A binder for this site on a DUF1488 domain-containing protein from Rhodopseudomonas faces a mixed chemical problem. Acidic and basic side chains lie among hydrophobic ones, so it must cover the oily patches without burying polar groups that have no partner.

The target sequence is: MTFTSGKFRGYDGDRSVVLFSMMDDYTEVPCAISSDAMDFLDGAKRTPAAQREQQFMRLRASIEQRAEHKFVHAELEGNPAGVILRSIDFR

The starting binder is an antibody Fv: VH: QVQLVQSGGGVVQPRRSLRLSCAASGFTSKRGTMHWVRQAPGKGLEWVAVIELVSGEKYYADSVKGRFTVSRDNSKNTLYLQMNSLRAEDTSVYYCARVEVKYDKETNGFELKVTWGQGTLVTVSS VL: QPVLTQPPSASGSPGQRVTISCSGSSSYSGNINVNWYQQLPGTAPKLLIYSNNFRPSGVPDRFSGSKSGTSASLAISGLQSEDEAVYYCAALFHNDSIQYVFGGGTKLTVL

In silico complex, binder last:
Amino acid sequence: MTFTSGKFRGYDGDRSVVLFSMMDDYTEVPCAISSDAMDFLDGAKRTPAAQREQQFMRLRASIEQRAEHKFVHAELEGNPAGVILRSIDFR
Amino acid sequence: QVQLVQSGGGVVQPRRSLRLSCAASGFTSKRGTMHWVRQAPGKGLEWVAVIELVSGEKYYADSVKGRFTVSRDNSKNTLYLQMNSLRAEDTSVYYCARVEVKYDKETNGFELKVTWGQGTLVTVSS
Amino acid sequence: QPVLTQPPSASGSPGQRVTISCSGSSSYSGNINVNWYQQLPGTAPKLLIYSNNFRPSGVPDRFSGSKSGTSASLAISGLQSEDEAVYYCAALFHNDSIQYVFGGGTKLTVL
């Protein structure tokens, strides 16, 4: 079974990340992407918090592809260990 | 119970070719990566190549790019390293390794597991 | 090509604590994951630490890892004679292509 879409979990303004998940078979993998990384992908600056879900959905394919690639190469971080995406991951 | 068994090493003349094999058994996941890592006598570890097991994407160290090719036979669950245009500096023990990411209920997160083959000596000499 | 730099050697007495450093290039600004491997003479390497500070099942808790920016450390407390080995840091770099890099290795002597 391949690494597949999970859920949009929300925008954490304090940490400046969007929280989401991916599925490794039936197991949910915790993921995050920085707001800066999403703005970089989107060609945007200072996207308002209220637009972060729509921005994520617009970029979802690129975000999930990169998250899968990090997971496949075991680039885990966080507690619990999962995938975190930053601007550097898209350069 | 998981195991990587290597074969195909030996002594070979420069500019010749050699194919190494790495047979996998006992693995239940189809996800992850497999690697070739080498170690010249008295030297440190050097990464050679990786293949992503699901996508088949491959990446190589600059020192071997264009000369070495990774391939896989899924029916035999075997990874190959085709080494062409061999040079003296390719003399090394060659390891295959399988890297897996597995869920760990105790930490509620993901754990890395690395399984190594036994190593195969390749000697390139005149 | 990215480089990971380790001291070529380290030493400590039984029961002591030793720290082995691993430094990446200052021009690389990514948040890389560092793994640590132990290699006993004549054997394949063994994973000790992954993703900077996580310990796989079966590795004693006297082994620990940390990272700050592009610099990482492996700490070994309560040194034992069987800890005498070569220790490698490793990381994945995403320059133009994927590159896995090992440090040069640190030979630990226990005395």

Binder residues are marked VH or VL and numbered sequentially along each chain, not by an antibody scheme; unmarked residues are the target's. Every structure and effect here comes from computation rather than measurement. The starting design is the first lead.

## VH 33 and 108

Does mutating VH threonine 33 to lysine and VH asparagine 108 to phenylalanine make the binder hold the target more tightly? No, predicted binding is far weaker, and the lead stays.

In the lead, VH Thr33 in CDR-H1 rests against Val72, and VH Asn108 in CDR-H3 grazes Pro80. The variant has no reliable pose. A long, charged lysine may fit poorly against valine, but either mutation could be responsible.

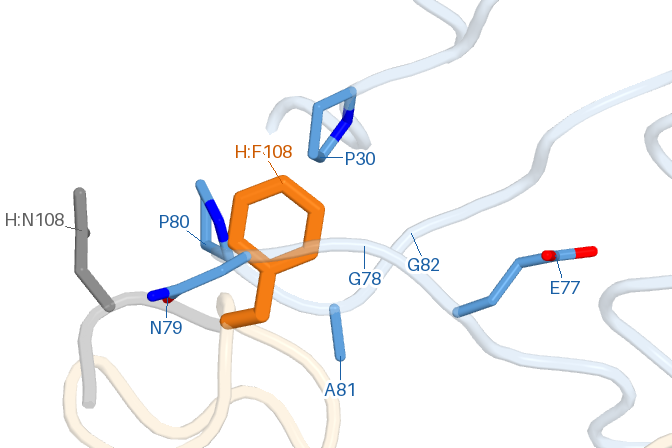
VH asparagine 108 to phenylalanine near Pro80, with the variant laid onto the earlier pose; old side chains are gray, new ones orange and target residues blue. Throughout, dashed lines are the polar contacts of just the one model drawn; some don't hold up in repeat predictions, and the text doesn't count them.

## VH 31

Does VH arginine 31 to lysine leave binding better or worse? Neither; predicted binding is about equal, so the lead stands.

The CDR-H1 arginine lies against Asp24 and forms a salt bridge with it. Lysine loses the packing but bridges to both Asp24 and Asp25, suggesting that either positive side chain suits this acidic patch.

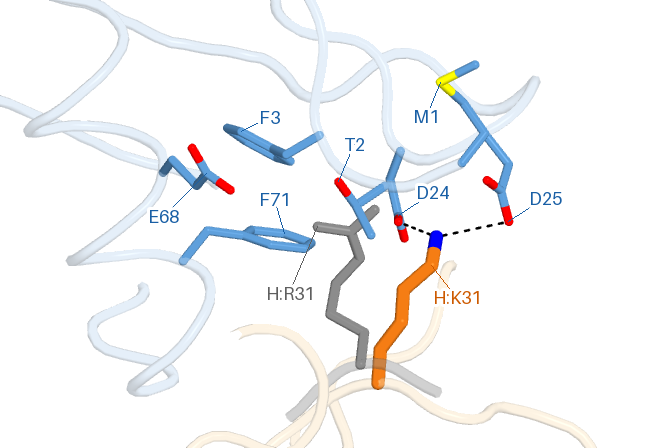
VH arginine 31 to lysine beside Asp24 and Asp25.

## VH 52

How is binding affected by VH glutamate 52 to aspartate? Negatively, the prediction says, and the mutation is dropped.

This CDR-H2 glutamate hydrogen-bonds to His69 and His73 and packs against Val72 and His73. Aspartate keeps only the Val72 contact. It has the same charge but is one carbon shorter, so reach probably matters.

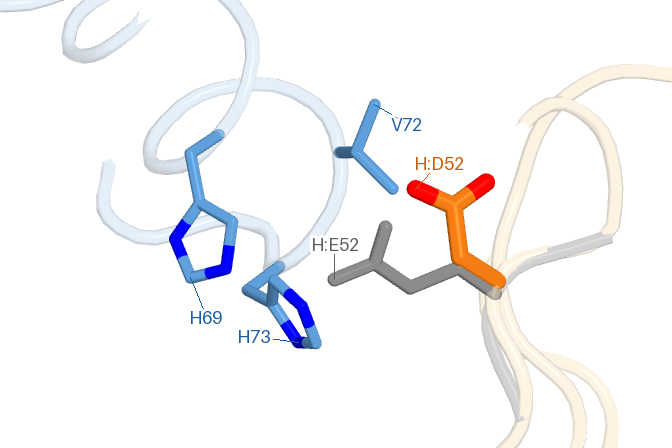
VH glutamate 52 to aspartate beside His69, Val72 and His73.

## VH 52 and 99

Is binding tighter with VH glutamate 52 to aspartate plus VH valine 99 to threonine? No, it is computed to be far weaker, and neither is kept.

Aspartate now manages a hydrogen bond to His73 but loses glutamate's other contacts. VH Thr99 in CDR-H3 brushes Val72 where valine brushed Ala74. VH Thr33 and VH Val54 gain packing, while VH Phe110 loses Leu76. The drop exceeds that for aspartate alone, so threonine seems to add a cost.

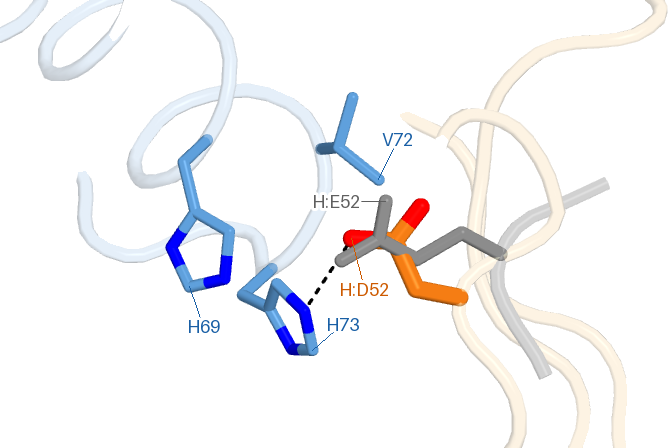
VH glutamate 52 to aspartate in the double variant, with His69, Val72 and His73.

## VH 54 and 110

Do VH valine 54 to histidine and VH phenylalanine 110 to aspartate leave binding better or worse? Far worse in the model, so the lead is unchanged.

VH Val54 in CDR-H2 has no lasting contact. VH Phe110 in CDR-H3 packs against Thr27, Val29, Pro30, Phe71 and Leu76, and its backbone hydrogen-bonds to that of Ala81. No dependable pose emerges for the variant. Putting a charge on this largely hydrophobic patch is the likelier cause, though it is not tested alone.

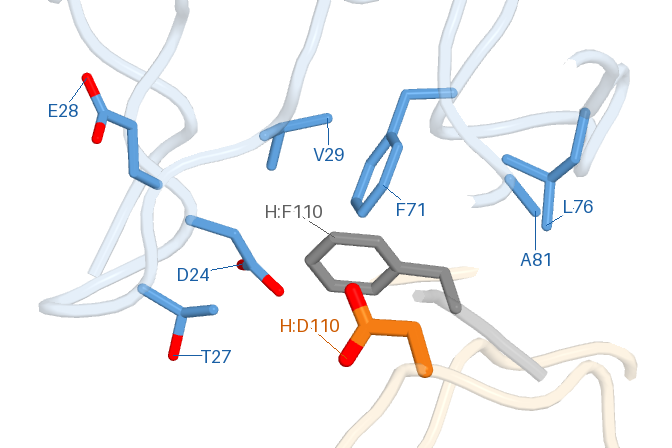
VH phenylalanine 110 to aspartate near Val29, Phe71 and Leu76, with the variant laid onto the earlier pose.

## VL 30

What does VL glycine 30 to arginine do to binding? Very little, as predicted, and it is not adopted.

Neither residue makes steady contact from this CDR-L1 position, so the added charge apparently finds no partner.

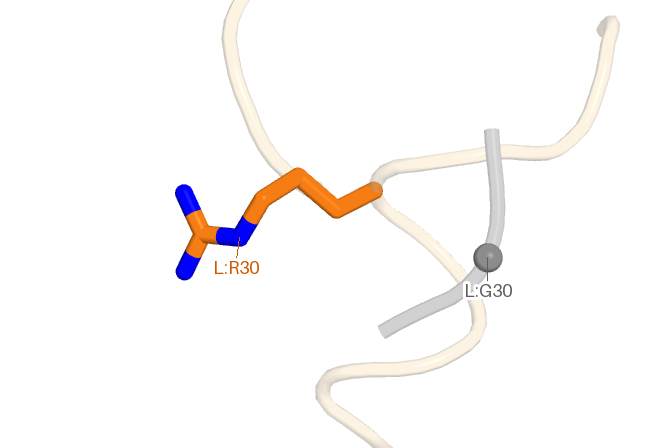
VL glycine 30 to arginine, with the old binder laid onto the new pose and no target residue near enough to draw.

## VL 33

Does the VL asparagine 33 to leucine variant bind more tightly? Yes, it is predicted to, and it becomes the current lead.

Asparagine in CDR-L1 hydrogen-bonds to the Leu76 backbone. Leucine gives up that bond and packs against Glu75 and Glu77. Glutamates have nonpolar carbons behind their charged tips, and covering these may be worth more than a hydrogen bond that water could also supply.

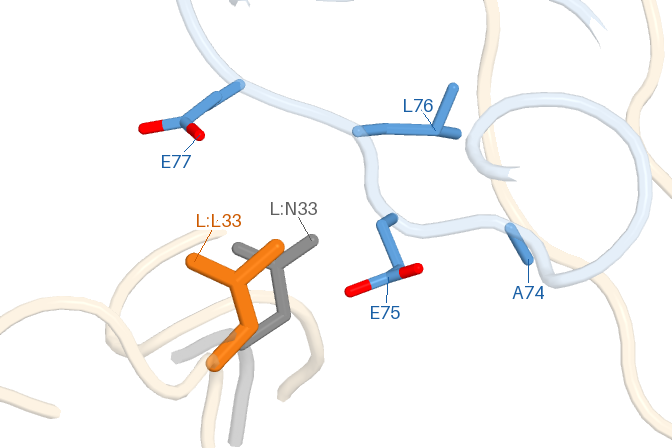
VL asparagine 33 to leucine beside Glu75, Leu76 and Glu77.

## VH 32 and VL 54

Is binding better or worse with VH glycine 32 to arginine and VL phenylalanine 54 to arginine? Neither; it is modelled as about equal, and the current lead stays.

VH position 32 in CDR-H1 only skims Val72, before and after. In CDR-L2, VL Arg54 trades packing on Ala81 for a hydrogen bond to the Gly78 backbone. VH Thr33 gains contact with His73, but VH Leu112 loses Ala74 and VL Tyr100 loses its hydrogen bond to His73. These changes may offset each other.

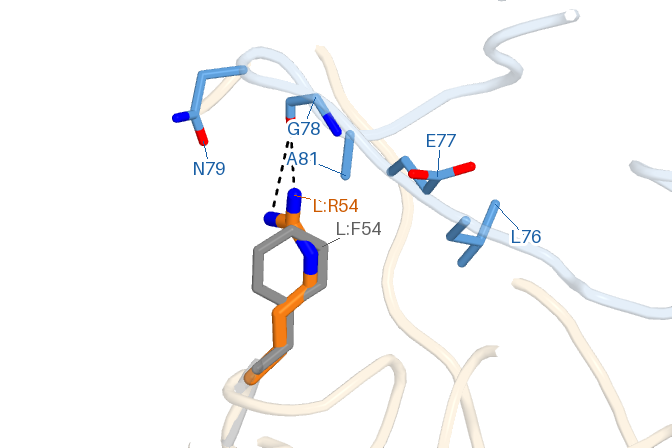
VL phenylalanine 54 to arginine near Gly78 and Ala81.

## VL 31 and 100

How does binding respond to VL asparagine 31 to glycine with VL tyrosine 100 to phenylalanine? Very negatively in the prediction; both are discarded.

Glycine removes the CDR-L1 side chain that lies against Ile88. In CDR-L3, phenylalanine lacks the hydroxyl that bonds to His73 and keeps only a glancing contact. VH Phe110 also loses Leu76 and its backbone bond to Ala81. The previous variant lost the tyrosine's bond without a penalty, so the wider loss of contact is a more plausible explanation.

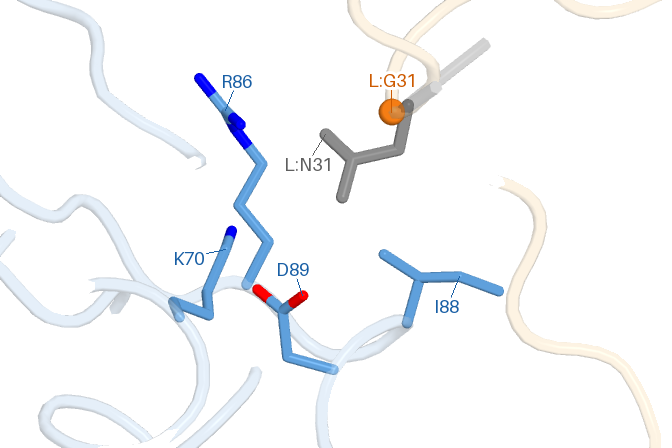
VL asparagine 31 to glycine near Ile88.

## VH 32 and 52

Do VH glycine 32 to tyrosine and VH glutamate 52 to proline tighten binding? No, expected binding is far weaker, and the current lead remains.

The tyrosine finds no stable contact. Proline packs on His73 but cannot make glutamate's hydrogen bonds, and VL Tyr100 loses its bond to His73 too. New contacts from VH Lys30 to Asp25 and VH Arg31 to Phe71 do not make up the difference. This fits a need for a long polar side chain at VH 52, although the tyrosine may share the blame.

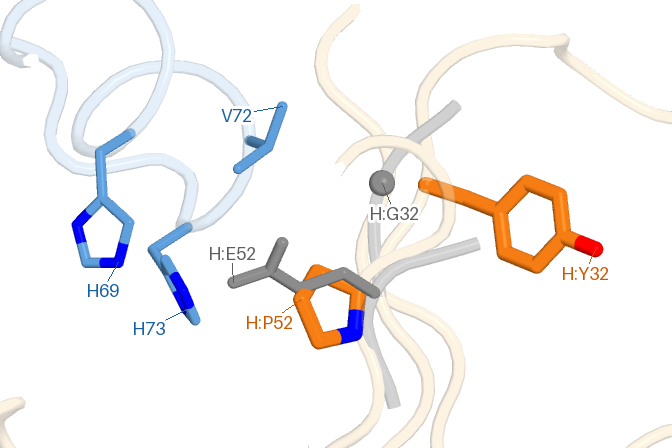
VH glutamate 52 to proline and VH glycine 32 to tyrosine, with His69, Val72 and His73.

## VH 110 and VL 31

Do VH phenylalanine 110 to tryptophan and VL asparagine 31 to tyrosine leave binding better or worse? Better, by the prediction, and both enter the current lead.

Tryptophan keeps Thr27, Val29 and Phe71, adds Asp24 and Glu28, and hydrogen-bonds to the Glu28 backbone. It gives up Pro30, Leu76 and the Ala81 bond, while VL Ile98 loses His69. VL Tyr31 packs on Ile88 as asparagine did. The larger rings plausibly cover more nonpolar surface, and tryptophan's ring NH suits an exposed backbone carbonyl, but their contributions cannot be separated.

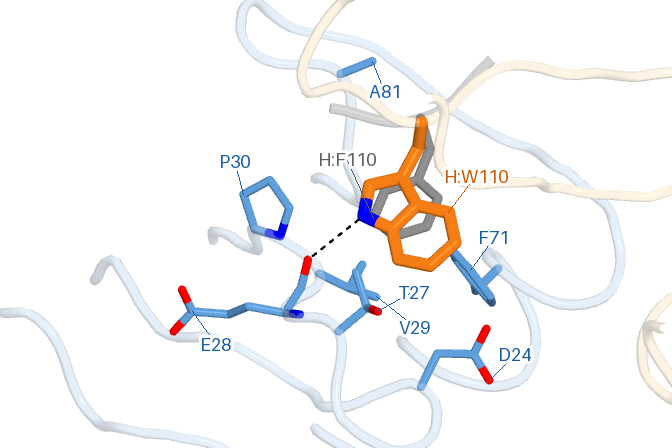
VH phenylalanine 110 to tryptophan among Thr27, Glu28, Val29 and Phe71.

## VH 103

How is binding affected by VH tyrosine 103 to asparagine? Hardly at all in the model, so tyrosine stays.

Both residues rest against Thr27 from CDR-H3, and VL Ile98 regains His69. This contact does not seem to need an aromatic ring.

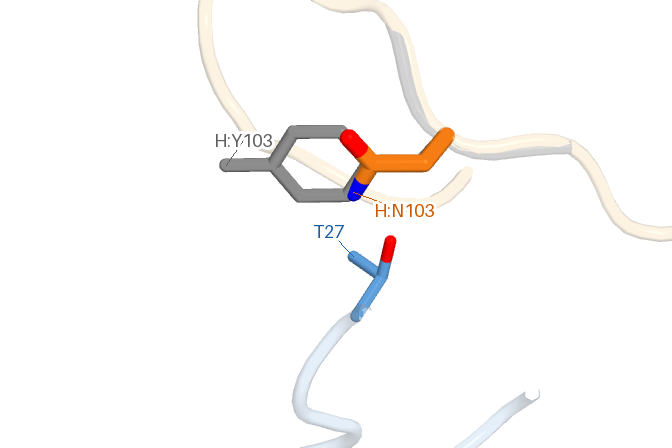
VH tyrosine 103 to asparagine beside Thr27.

## VH 101 and VL 54

Is binding tighter with VH valine 101 to alanine and VL phenylalanine 54 to tyrosine? No, predicted binding is essentially unchanged, and neither is carried forward.

Alanine in CDR-H3 keeps Phe71 and Leu76 but loses Ala74. Tyrosine retains the ring's packing on Glu77 and Ala81 and adds a hydrogen bond to the Gly78 backbone. VH Arg31 picks up Phe3, and VH Trp110 picks up Leu76. As with arginine at VL 54, reaching Gly78 comes with no net gain.

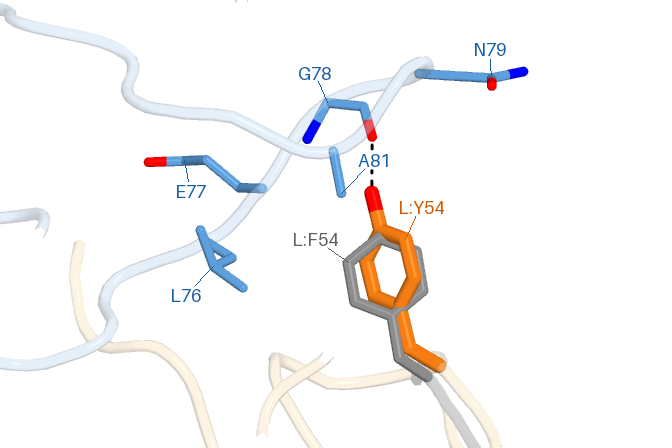
VL phenylalanine 54 to tyrosine near Glu77, Gly78 and Ala81.

## VH 31 and VL 98

Is the binder better or worse off with VH arginine 31 to lysine and VL isoleucine 98 to leucine? Neither; computed binding is about equal, and the current lead holds.

Lysine keeps the packing and salt bridge with Asp24, trading Phe71 for a hydrogen bond to Thr2. Leucine in CDR-L3 lies against His73 as isoleucine does. Both mutations preserve side-chain character, which may explain the result. VL Tyr100 loses its His73 contacts without an evident cost.

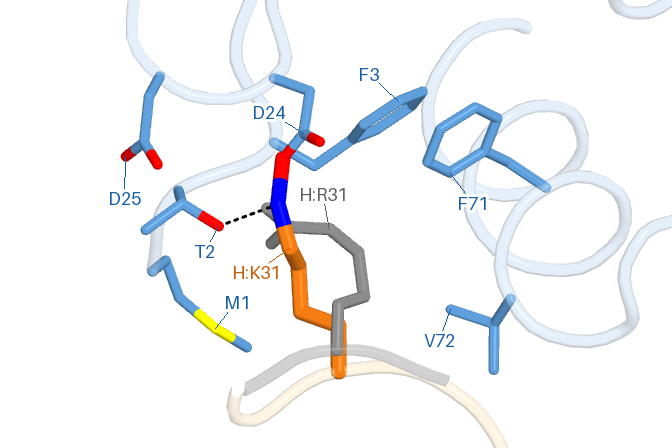
VH arginine 31 to lysine near Thr2, Asp24 and Phe71.

## VH 112 and VL 94

What do VH leucine 112 to lysine and VL histidine 94 to aspartate do to binding? They are predicted to strengthen it, and the variant becomes the current lead.

Lysine in CDR-H3 packs on Ala74 just as leucine does. By this stage, VL His94 in CDR-L3 only grazes Arg66, His69 and Glu75, whereas aspartate forms a salt bridge with Arg66 and a hydrogen bond to His69. VH Glu52 loses its own His69 bond, but VH Arg31 gains Phe3 and VH Trp110 recovers Leu76 and the Ala81 backbone bond. The new charge pair is an appealing explanation, though neither mutation is tested alone.

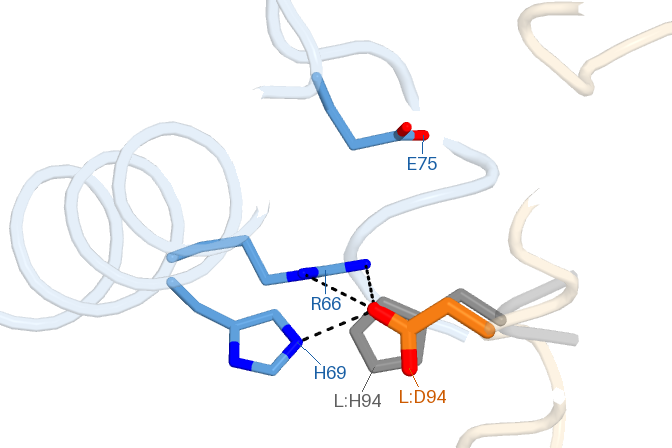
VL histidine 94 to aspartate beside Arg66, His69 and Glu75.

## What the target wants

That last variant is the best overall, with a confidently modelled interface and far stronger predicted binding than the start. It carries VH Trp110 and Lys112, and VL Tyr31, Leu33 and Asp94.

Its sequence is: VH: QVQLVQSGGGVVQPRRSLRLSCAASGFTSKRGTMHWVRQAPGKGLEWVAVIELVSGEKYYADSVKGRFTVSRDNSKNTLYLQMNSLRAEDTSVYYCARVEVKYDKETNGWEKKVTWGQGTLVTVSS VL: QPVLTQPPSASGSPGQRVTISCSGSSSYSGYILVNWYQQLPGTAPKLLIYSNNFRPSGVPDRFSGSKSGTSASLAISGLQSEDEAVYYCAALFDNDSIQYVFGGGTKLTVL

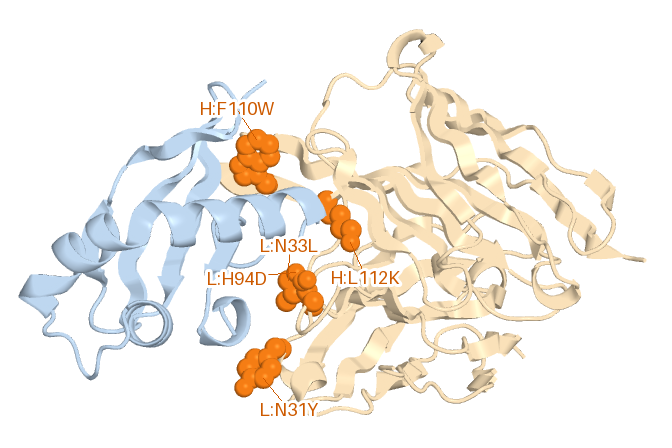
The final complex, with the target pale blue, the binder pale orange and side chains that differ from the start as orange spheres.

The predictions favor a large aromatic at VH 110 over Val29, Phe71 and Leu76, and leucine at VL 33 along Glu75 and Glu77. They favor glutamate at VH 52, long enough to reach His73 while covering Val72. The best design also places a positive charge at VH 31 by Asp24, an acid at VL 94 by Arg66 and tyrosine at VL 31 on Ile88, though the last two arrive only in paired mutations. VH 103, VL 30 and VL 54 appear tolerant.

The clearest thing to avoid is shortening VH 52. On the evidence of paired mutations, the predictions also disfavor a charge at VH 33 or VH 110, and stripping the Ile88 and His73 contacts from VL 31 and VL 100 together.